Client: The target is a PIN domain-containing protein from Alphaproteobacteria, possibly just one domain of it. The site is a mostly helical patch with adjoining loops.

Target sequence: MNPVLLDTHAWVWATFESRRLSPLARAALSTAESVCLSAISFYEITRKAALGQWPEMVDRLGELPALLVEQQGREIALDGVACRLAGTLAWDHRDPFDRIIAAVALTTAMPLVSADPAFDALRGPYPAFTRLW

Starting minibinder, 68 residues: MTLKQRLKIEVVREIARIYREGGPAALAEAARRFAPVADFVDEETFRRLSPENQEVFLLFAEAVRRQQ

Consultant: The binder's first helix lies along target residues that include S18, P23, R26 and S30, and its second helix meets the target around A27 and T31. All structures and binding effects here are computed predictions, not experimental measurements. Each candidate mutates the parent, meaning the best binder so far.

Client: How do L3F and D-for-E swap E14D rate together?

Consultant: Highly beneficial, most likely. Both sit in the first helix. Binder L3 touches only target Q71, while the larger F3 also reaches target A14. Binder D14 keeps the contact with target P23 and adds a salt bridge to target R26. Fuller packing and charge pairing could each help, but this candidate cannot separate them. Both carry forward.

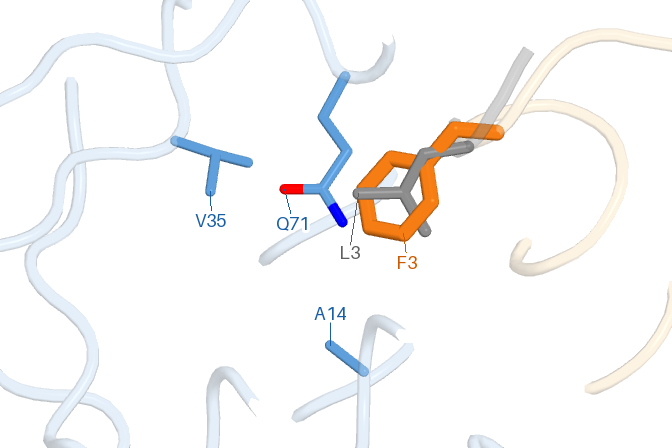
L3F is shown beside target A14, V35 and Q71, with the old side chain gray, the new one orange and target residues blue. Each close-up shows one of several predicted models, with close polar atoms joined by dashes; a bond that most other predictions lack is treated as absent in the text.

Client: Does R13E compromise binding relative to the parent?

Consultant: No, it is a predicted improvement. Binder R13, in the first helix, has no stable partner on the target, whereas E13 forms a salt bridge with target R19. Reversing the charge plausibly turns repulsion into attraction. Binder L7 also gains target S30, and binder V37 loses target A28. E13 joins the parent.

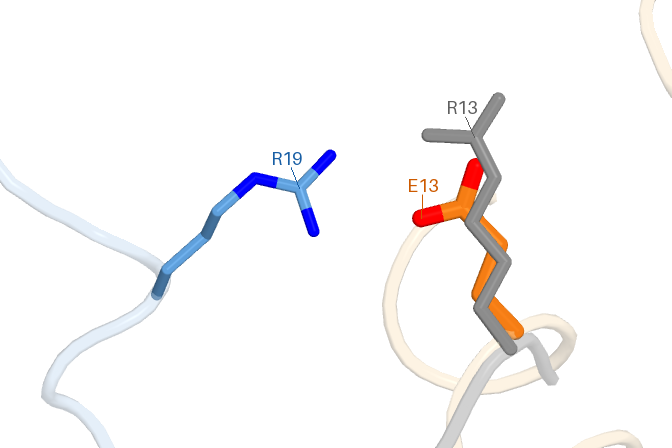
R13E is shown with target R19.

Client: Which binds more tightly, the D14M candidate or the parent?

Consultant: The parent, by a wide predicted margin. Methionine still rests against target P23 but has no charge to pair with target R26, and binder E10 loses its own bridge to that arginine. Hydrophobic contact seems a poor substitute for those pairings.

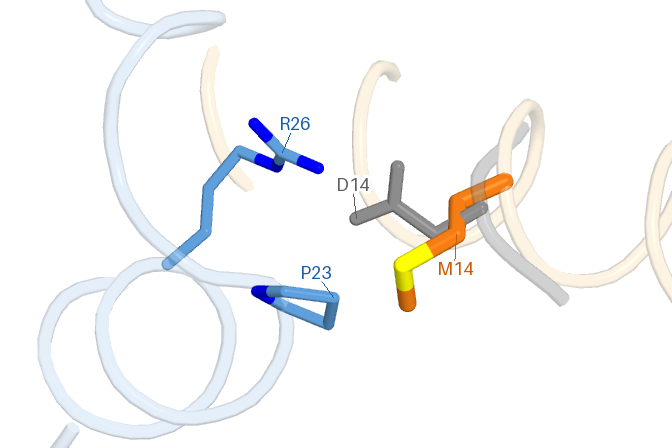
D14M is shown with target P23 and R26.

Client: F3L with F34H: good idea or bad idea for binding?

Consultant: Bad idea; modelled binding drops sharply. Leucine at binder position 3 keeps target Q71 but gives up A14. In the second helix, binder F34 lies against target P23 and L24, while the more polar histidine meets A27 instead. Two nonpolar patches change at once, so either could be responsible.

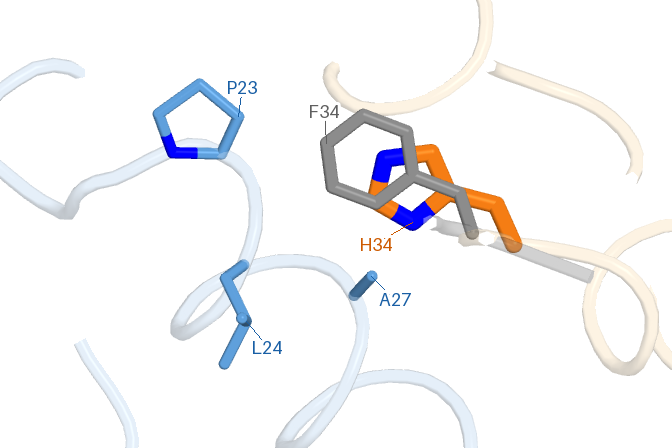
F34H is shown with target P23, L24 and A27.

Client: Rate D14W as a change to the binder.

Consultant: Very harmful, most likely. Tryptophan keeps the contact with target P23, but the salt bridges from binder positions 14 and 10 to target R26 both disappear. With methionine giving the same result, this position appears to need charge more than bulk.

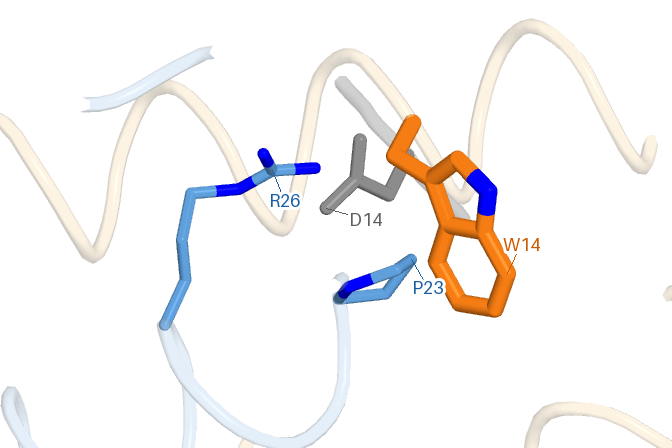
D14W is shown with target P23 and R26.

Client: Do R33W and P36Q together compromise binding?

Consultant: Yes, they are predicted to weaken it. In the second helix, binder R33 grazes target L24, and tryptophan there finds no lasting contact. Binder Q36 sits more fully against target T31 than proline does. These small shifts do not clearly explain the loss.

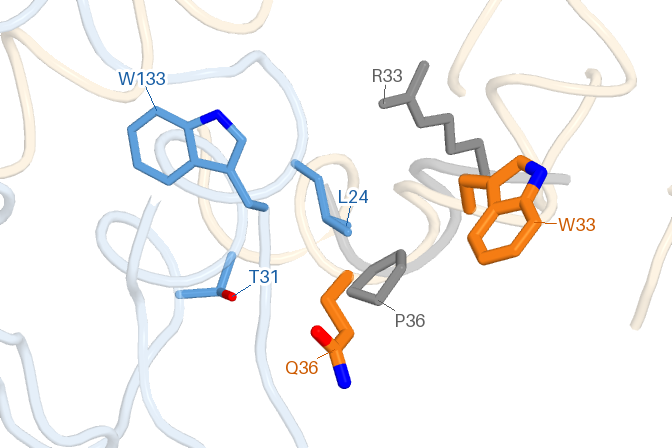
P36Q and R33W are shown with target L24, T31 and W133.

Client: Compare E13Q with the parent: which holds the target more tightly?

Consultant: The parent is expected to. Glutamine is about the size of glutamate but neutral, and the salt bridge to target R19 fades to a glancing touch. Binder E10 gains a backbone hydrogen bond with that arginine and binder D14 a salt bridge, apparently without making up the difference. That suggests the charge at position 13 itself matters.

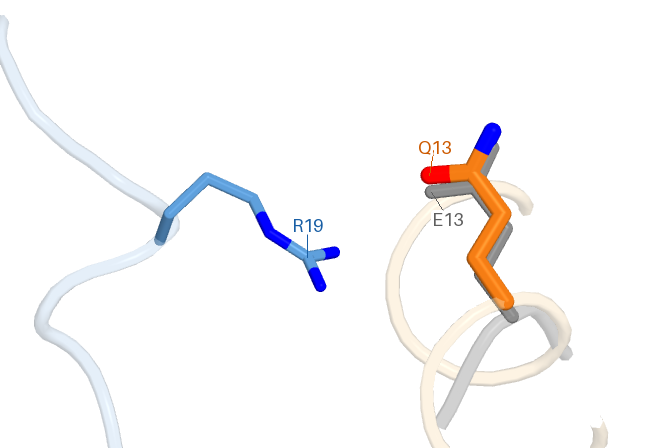
E13Q is shown with target R19.

Client: Is R6P a good or a bad idea?

Consultant: A bad one; predicted binding falls steeply. Binder R6 only brushes target A14, T15 and S18, yet with proline the binder cannot be placed reliably on the target. Proline lacks the backbone amide hydrogen that a helix uses, so distortion of the first helix is a likelier cause than the loss of those light contacts.

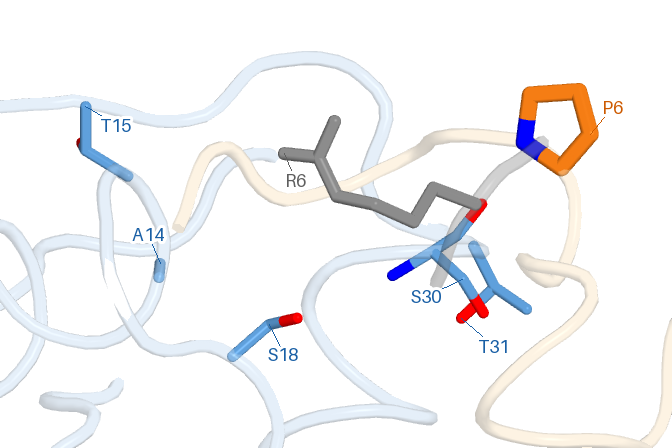
R6P is overlaid on the parent's pose, with target A14, T15, S18, S30 and T31.

Client: How would you rate L7T with D14L?

Consultant: Strongly harmful, by prediction. In the parent, binder L7 nestles against target R26, L29 and S30, and binder D14 pairs with that same arginine. The candidate has no dependable bound arrangement, so its contacts are unknown. Threonine offers less nonpolar surface and leucine removes a charge; either or both could be to blame.

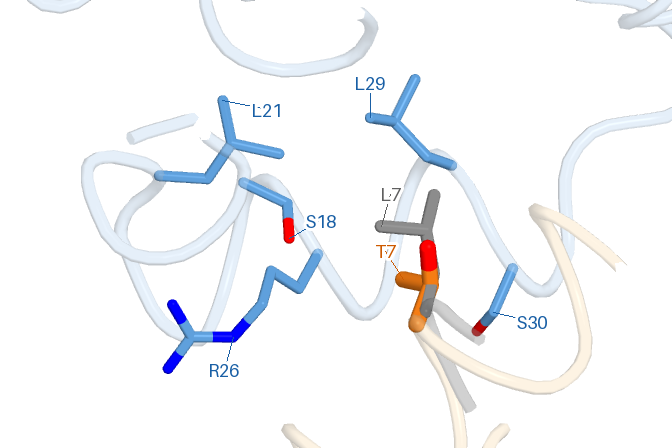
L7T is shown with target S18, L21, R26, L29 and S30.

Client: Does combining L7D and R33D cost any binding?

Consultant: Yes, the computed loss is large. Binder L7 normally packs into the middle of the site, while binder R33 just skims target L24, and no trustworthy placement emerges with the aspartates. Burying a charge beside target L29 would probably be costly, though the pair does not isolate that effect.

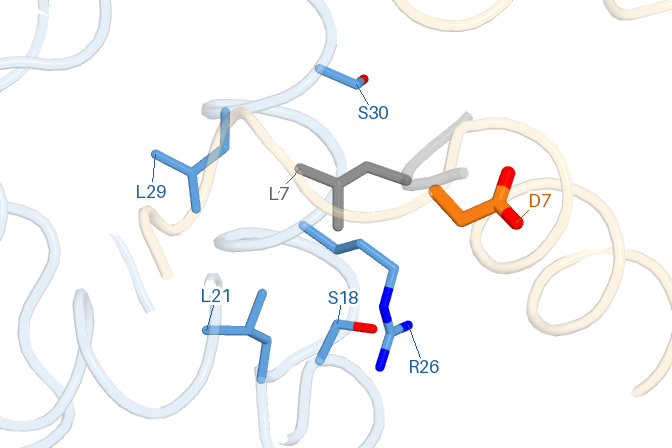
L7D is overlaid on the parent's pose, with target S18, L21, R26, L29 and S30.

Client: Between F3V and the parent, which binds more tightly?

Consultant: The parent, and by far in the predictions. Binder F3 presses against target A14 and Q71, while valine hardly reaches either, and binder L7 loses target S30. Valine is hydrophobic too, but it is short and branches next to the backbone, which probably suits neither this gap nor the helix.

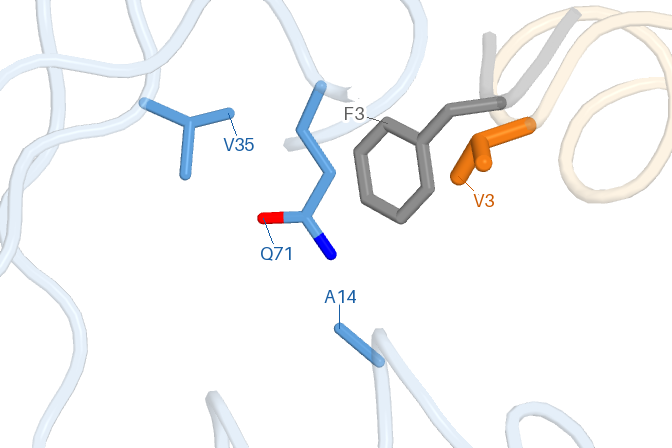
F3V is shown with target A14, V35 and Q71.

Client: P36L: good idea or bad?

Consultant: Neither, really; predicted binding holds about steady. Leucine settles onto target T31, which binder P36 touches only lightly, but the closer contact brings no evident benefit. The parent keeps its proline.

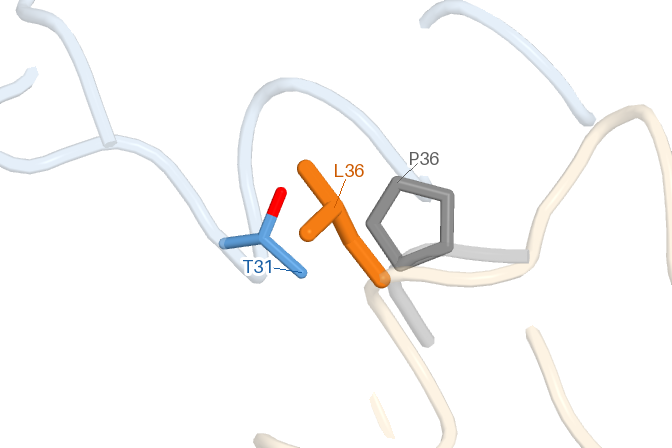
P36L is shown with target T31.

Client: Rate E10W for its effect on binding.

Consultant: Very harmful, most likely. Binder E10, in the first helix, hydrogen-bonds to target S18 and forms a salt bridge with target R26. Tryptophan lies across target S18, R19 and R26 but makes neither polar interaction. Covering this polar patch seems to be worth much less than pairing with it.

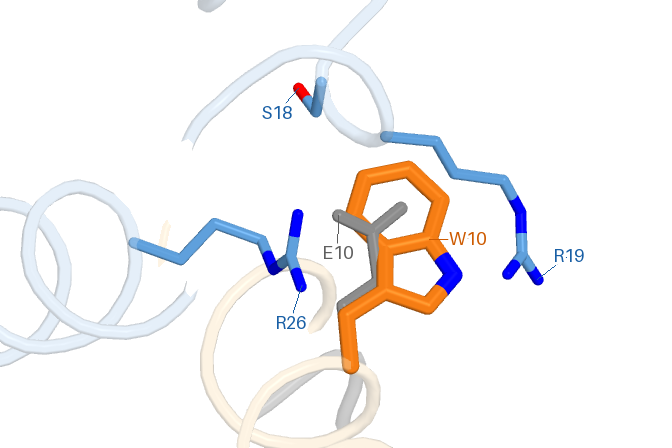
E10W is shown with target S18, R19 and R26.

Client: Does F40H compromise binding?

Consultant: No, modelled binding improves. Binder F40, in the second helix, contacts target T31, and histidine keeps that contact while adding target M1. A smaller, more polar ring may fit this edge of the site better, although no specific hydrogen bond appears. H40 carries forward.

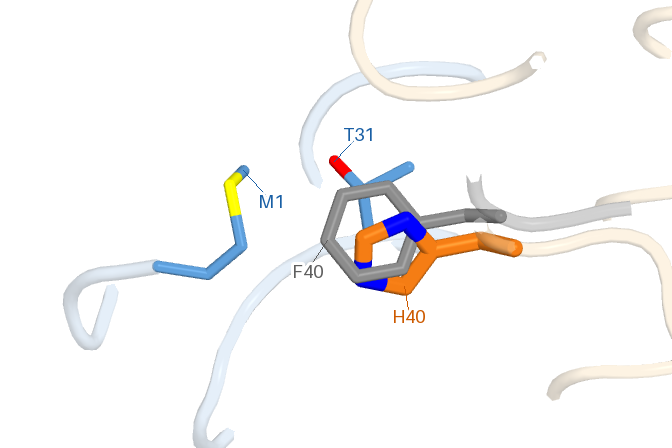
F40H is shown with target M1 and T31.

Client: Compare F3I with this parent: which binds more tightly?

Consultant: The parent does, by prediction. Isoleucine retains target Q71 but loses A14. Binder L7 also slips off target S30, and binder E10 loses its bridge to target R26, so the phenyl ring may help seat the whole first helix.

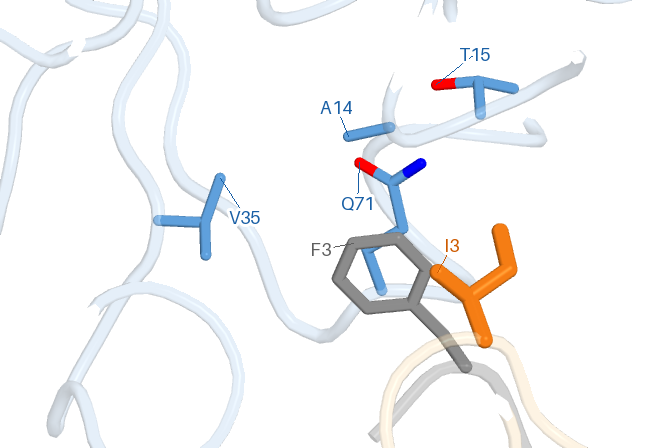
F3I is shown with target A14, T15, V35 and Q71.

Client: Is K4I plus V11I a good idea or a bad one?

Consultant: Bad; expected affinity drops. In the first helix, binder K4 donates a hydrogen bond to the backbone of target A32. Isoleucine's side chain cannot, and merely grazes target L29 and S30. Binder I11 keeps target A27 but trades R26 for P23, and binder L7 loses target S30. The missing hydrogen bond and the shifted packing are both plausible causes.

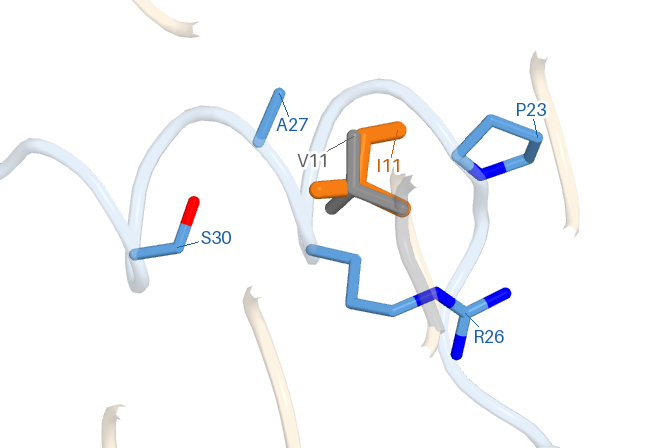
V11I is shown with target P23, R26, A27 and S30.

Client: How do K4G and L7Y rate as a pair?

Consultant: Very harmful, according to the predictions. Glycine gives up the hydrogen bond to target A32 and tends to loosen helices. Tyrosine keeps target L29 and S30, adds A14 and S18, and hydrogen-bonds to the A14 backbone, but leaves R26. Meanwhile binder F3 loses target A14, and binder E10 its bridge to target R26. The large ring may displace its neighbors, though glycine could share the blame.

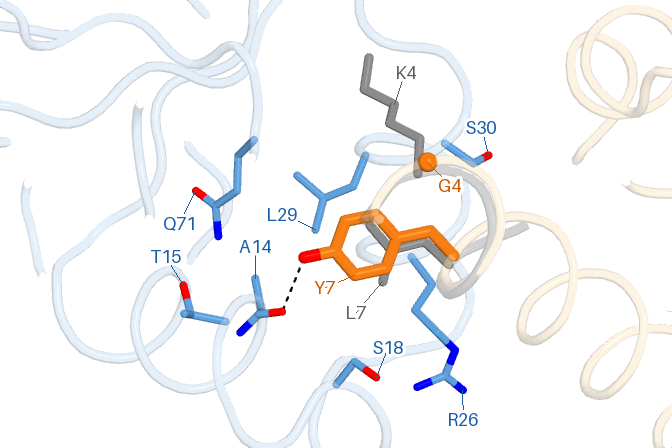
L7Y and K4G are shown with target A14, S18, R26, L29, S30 and nearby residues.

Client: Does F3L alone compromise binding?

Consultant: Yes, predicted binding weakens. Leucine again holds target Q71 without reaching A14, which supports a contribution from the phenyl ring itself. The drop is smaller than with F3L and F34H together, hinting that F34H also hurts, although the parents differ.

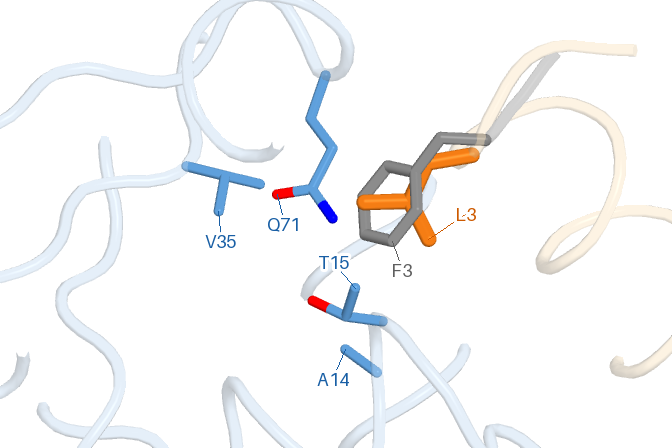
F3L is shown with target A14, T15, V35 and Q71.

Client: Which binds more tightly, L7A with E10D or the parent?

Consultant: The parent, by a large computed margin. Alanine still touches target L29 and S30 but no longer R26. Aspartate keeps the hydrogen bond to target S18 and some contact with R26, yet lacks the salt bridges that binder E10 makes to target R19 and R26. Both side chains are shorter, so lost reach at either position could explain it.

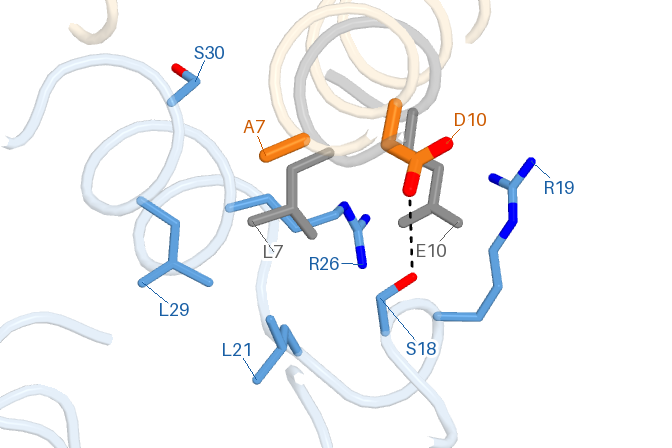
L7A and E10D are shown with target S18, R19, L21, R26, L29 and S30.

Client: Which design comes out best overall?

Consultant: The one carrying L3F, R13E, E14D and F40H. It is predicted to bind far better than the start, and its interface is modelled with confidence.

Final sequence: MTFKQRLKIEVVEDIARIYREGGPAALAEAARRFAPVADHVDEETFRRLSPENQEVFLLFAEAVRRQQ

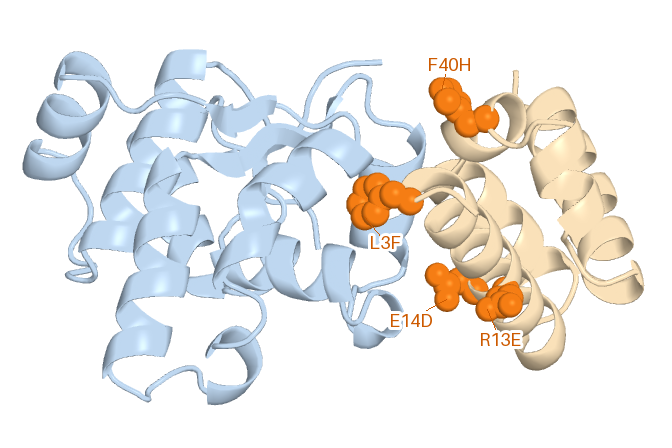
The final complex is shown with the target pale blue, the binder pale orange and side chains that differ from the start as orange spheres.

Client: So what does this target want from a binder?

Consultant: The predictions favor a first helix that combines acidic residues with well-fitted nonpolar ones. Binder E10, E13 and D14 pair with target R19 and R26, and E10 also hydrogen-bonds to target S18. Length may matter as well as charge: the best design has glutamate at 10 and aspartate at 14, though each swap between those acids comes with a second mutation.

For packing, binder position 3 favors phenylalanine, which spans target A14 and Q71, over leucine, isoleucine or valine. Binder L7 against target R26, L29 and S30 looks worth keeping, as do binder K4 for its hydrogen bond and V11 and F34 for their nonpolar contacts, although all four are judged only from paired mutations. Near target T31, histidine is favored over phenylalanine at binder position 40, while position 36 accepts proline or leucine.

The predictions argue against neutralizing the three acids, shrinking F3 or putting proline at position 6 of the first helix. They also discourage added bulk that comes at the price of a salt bridge.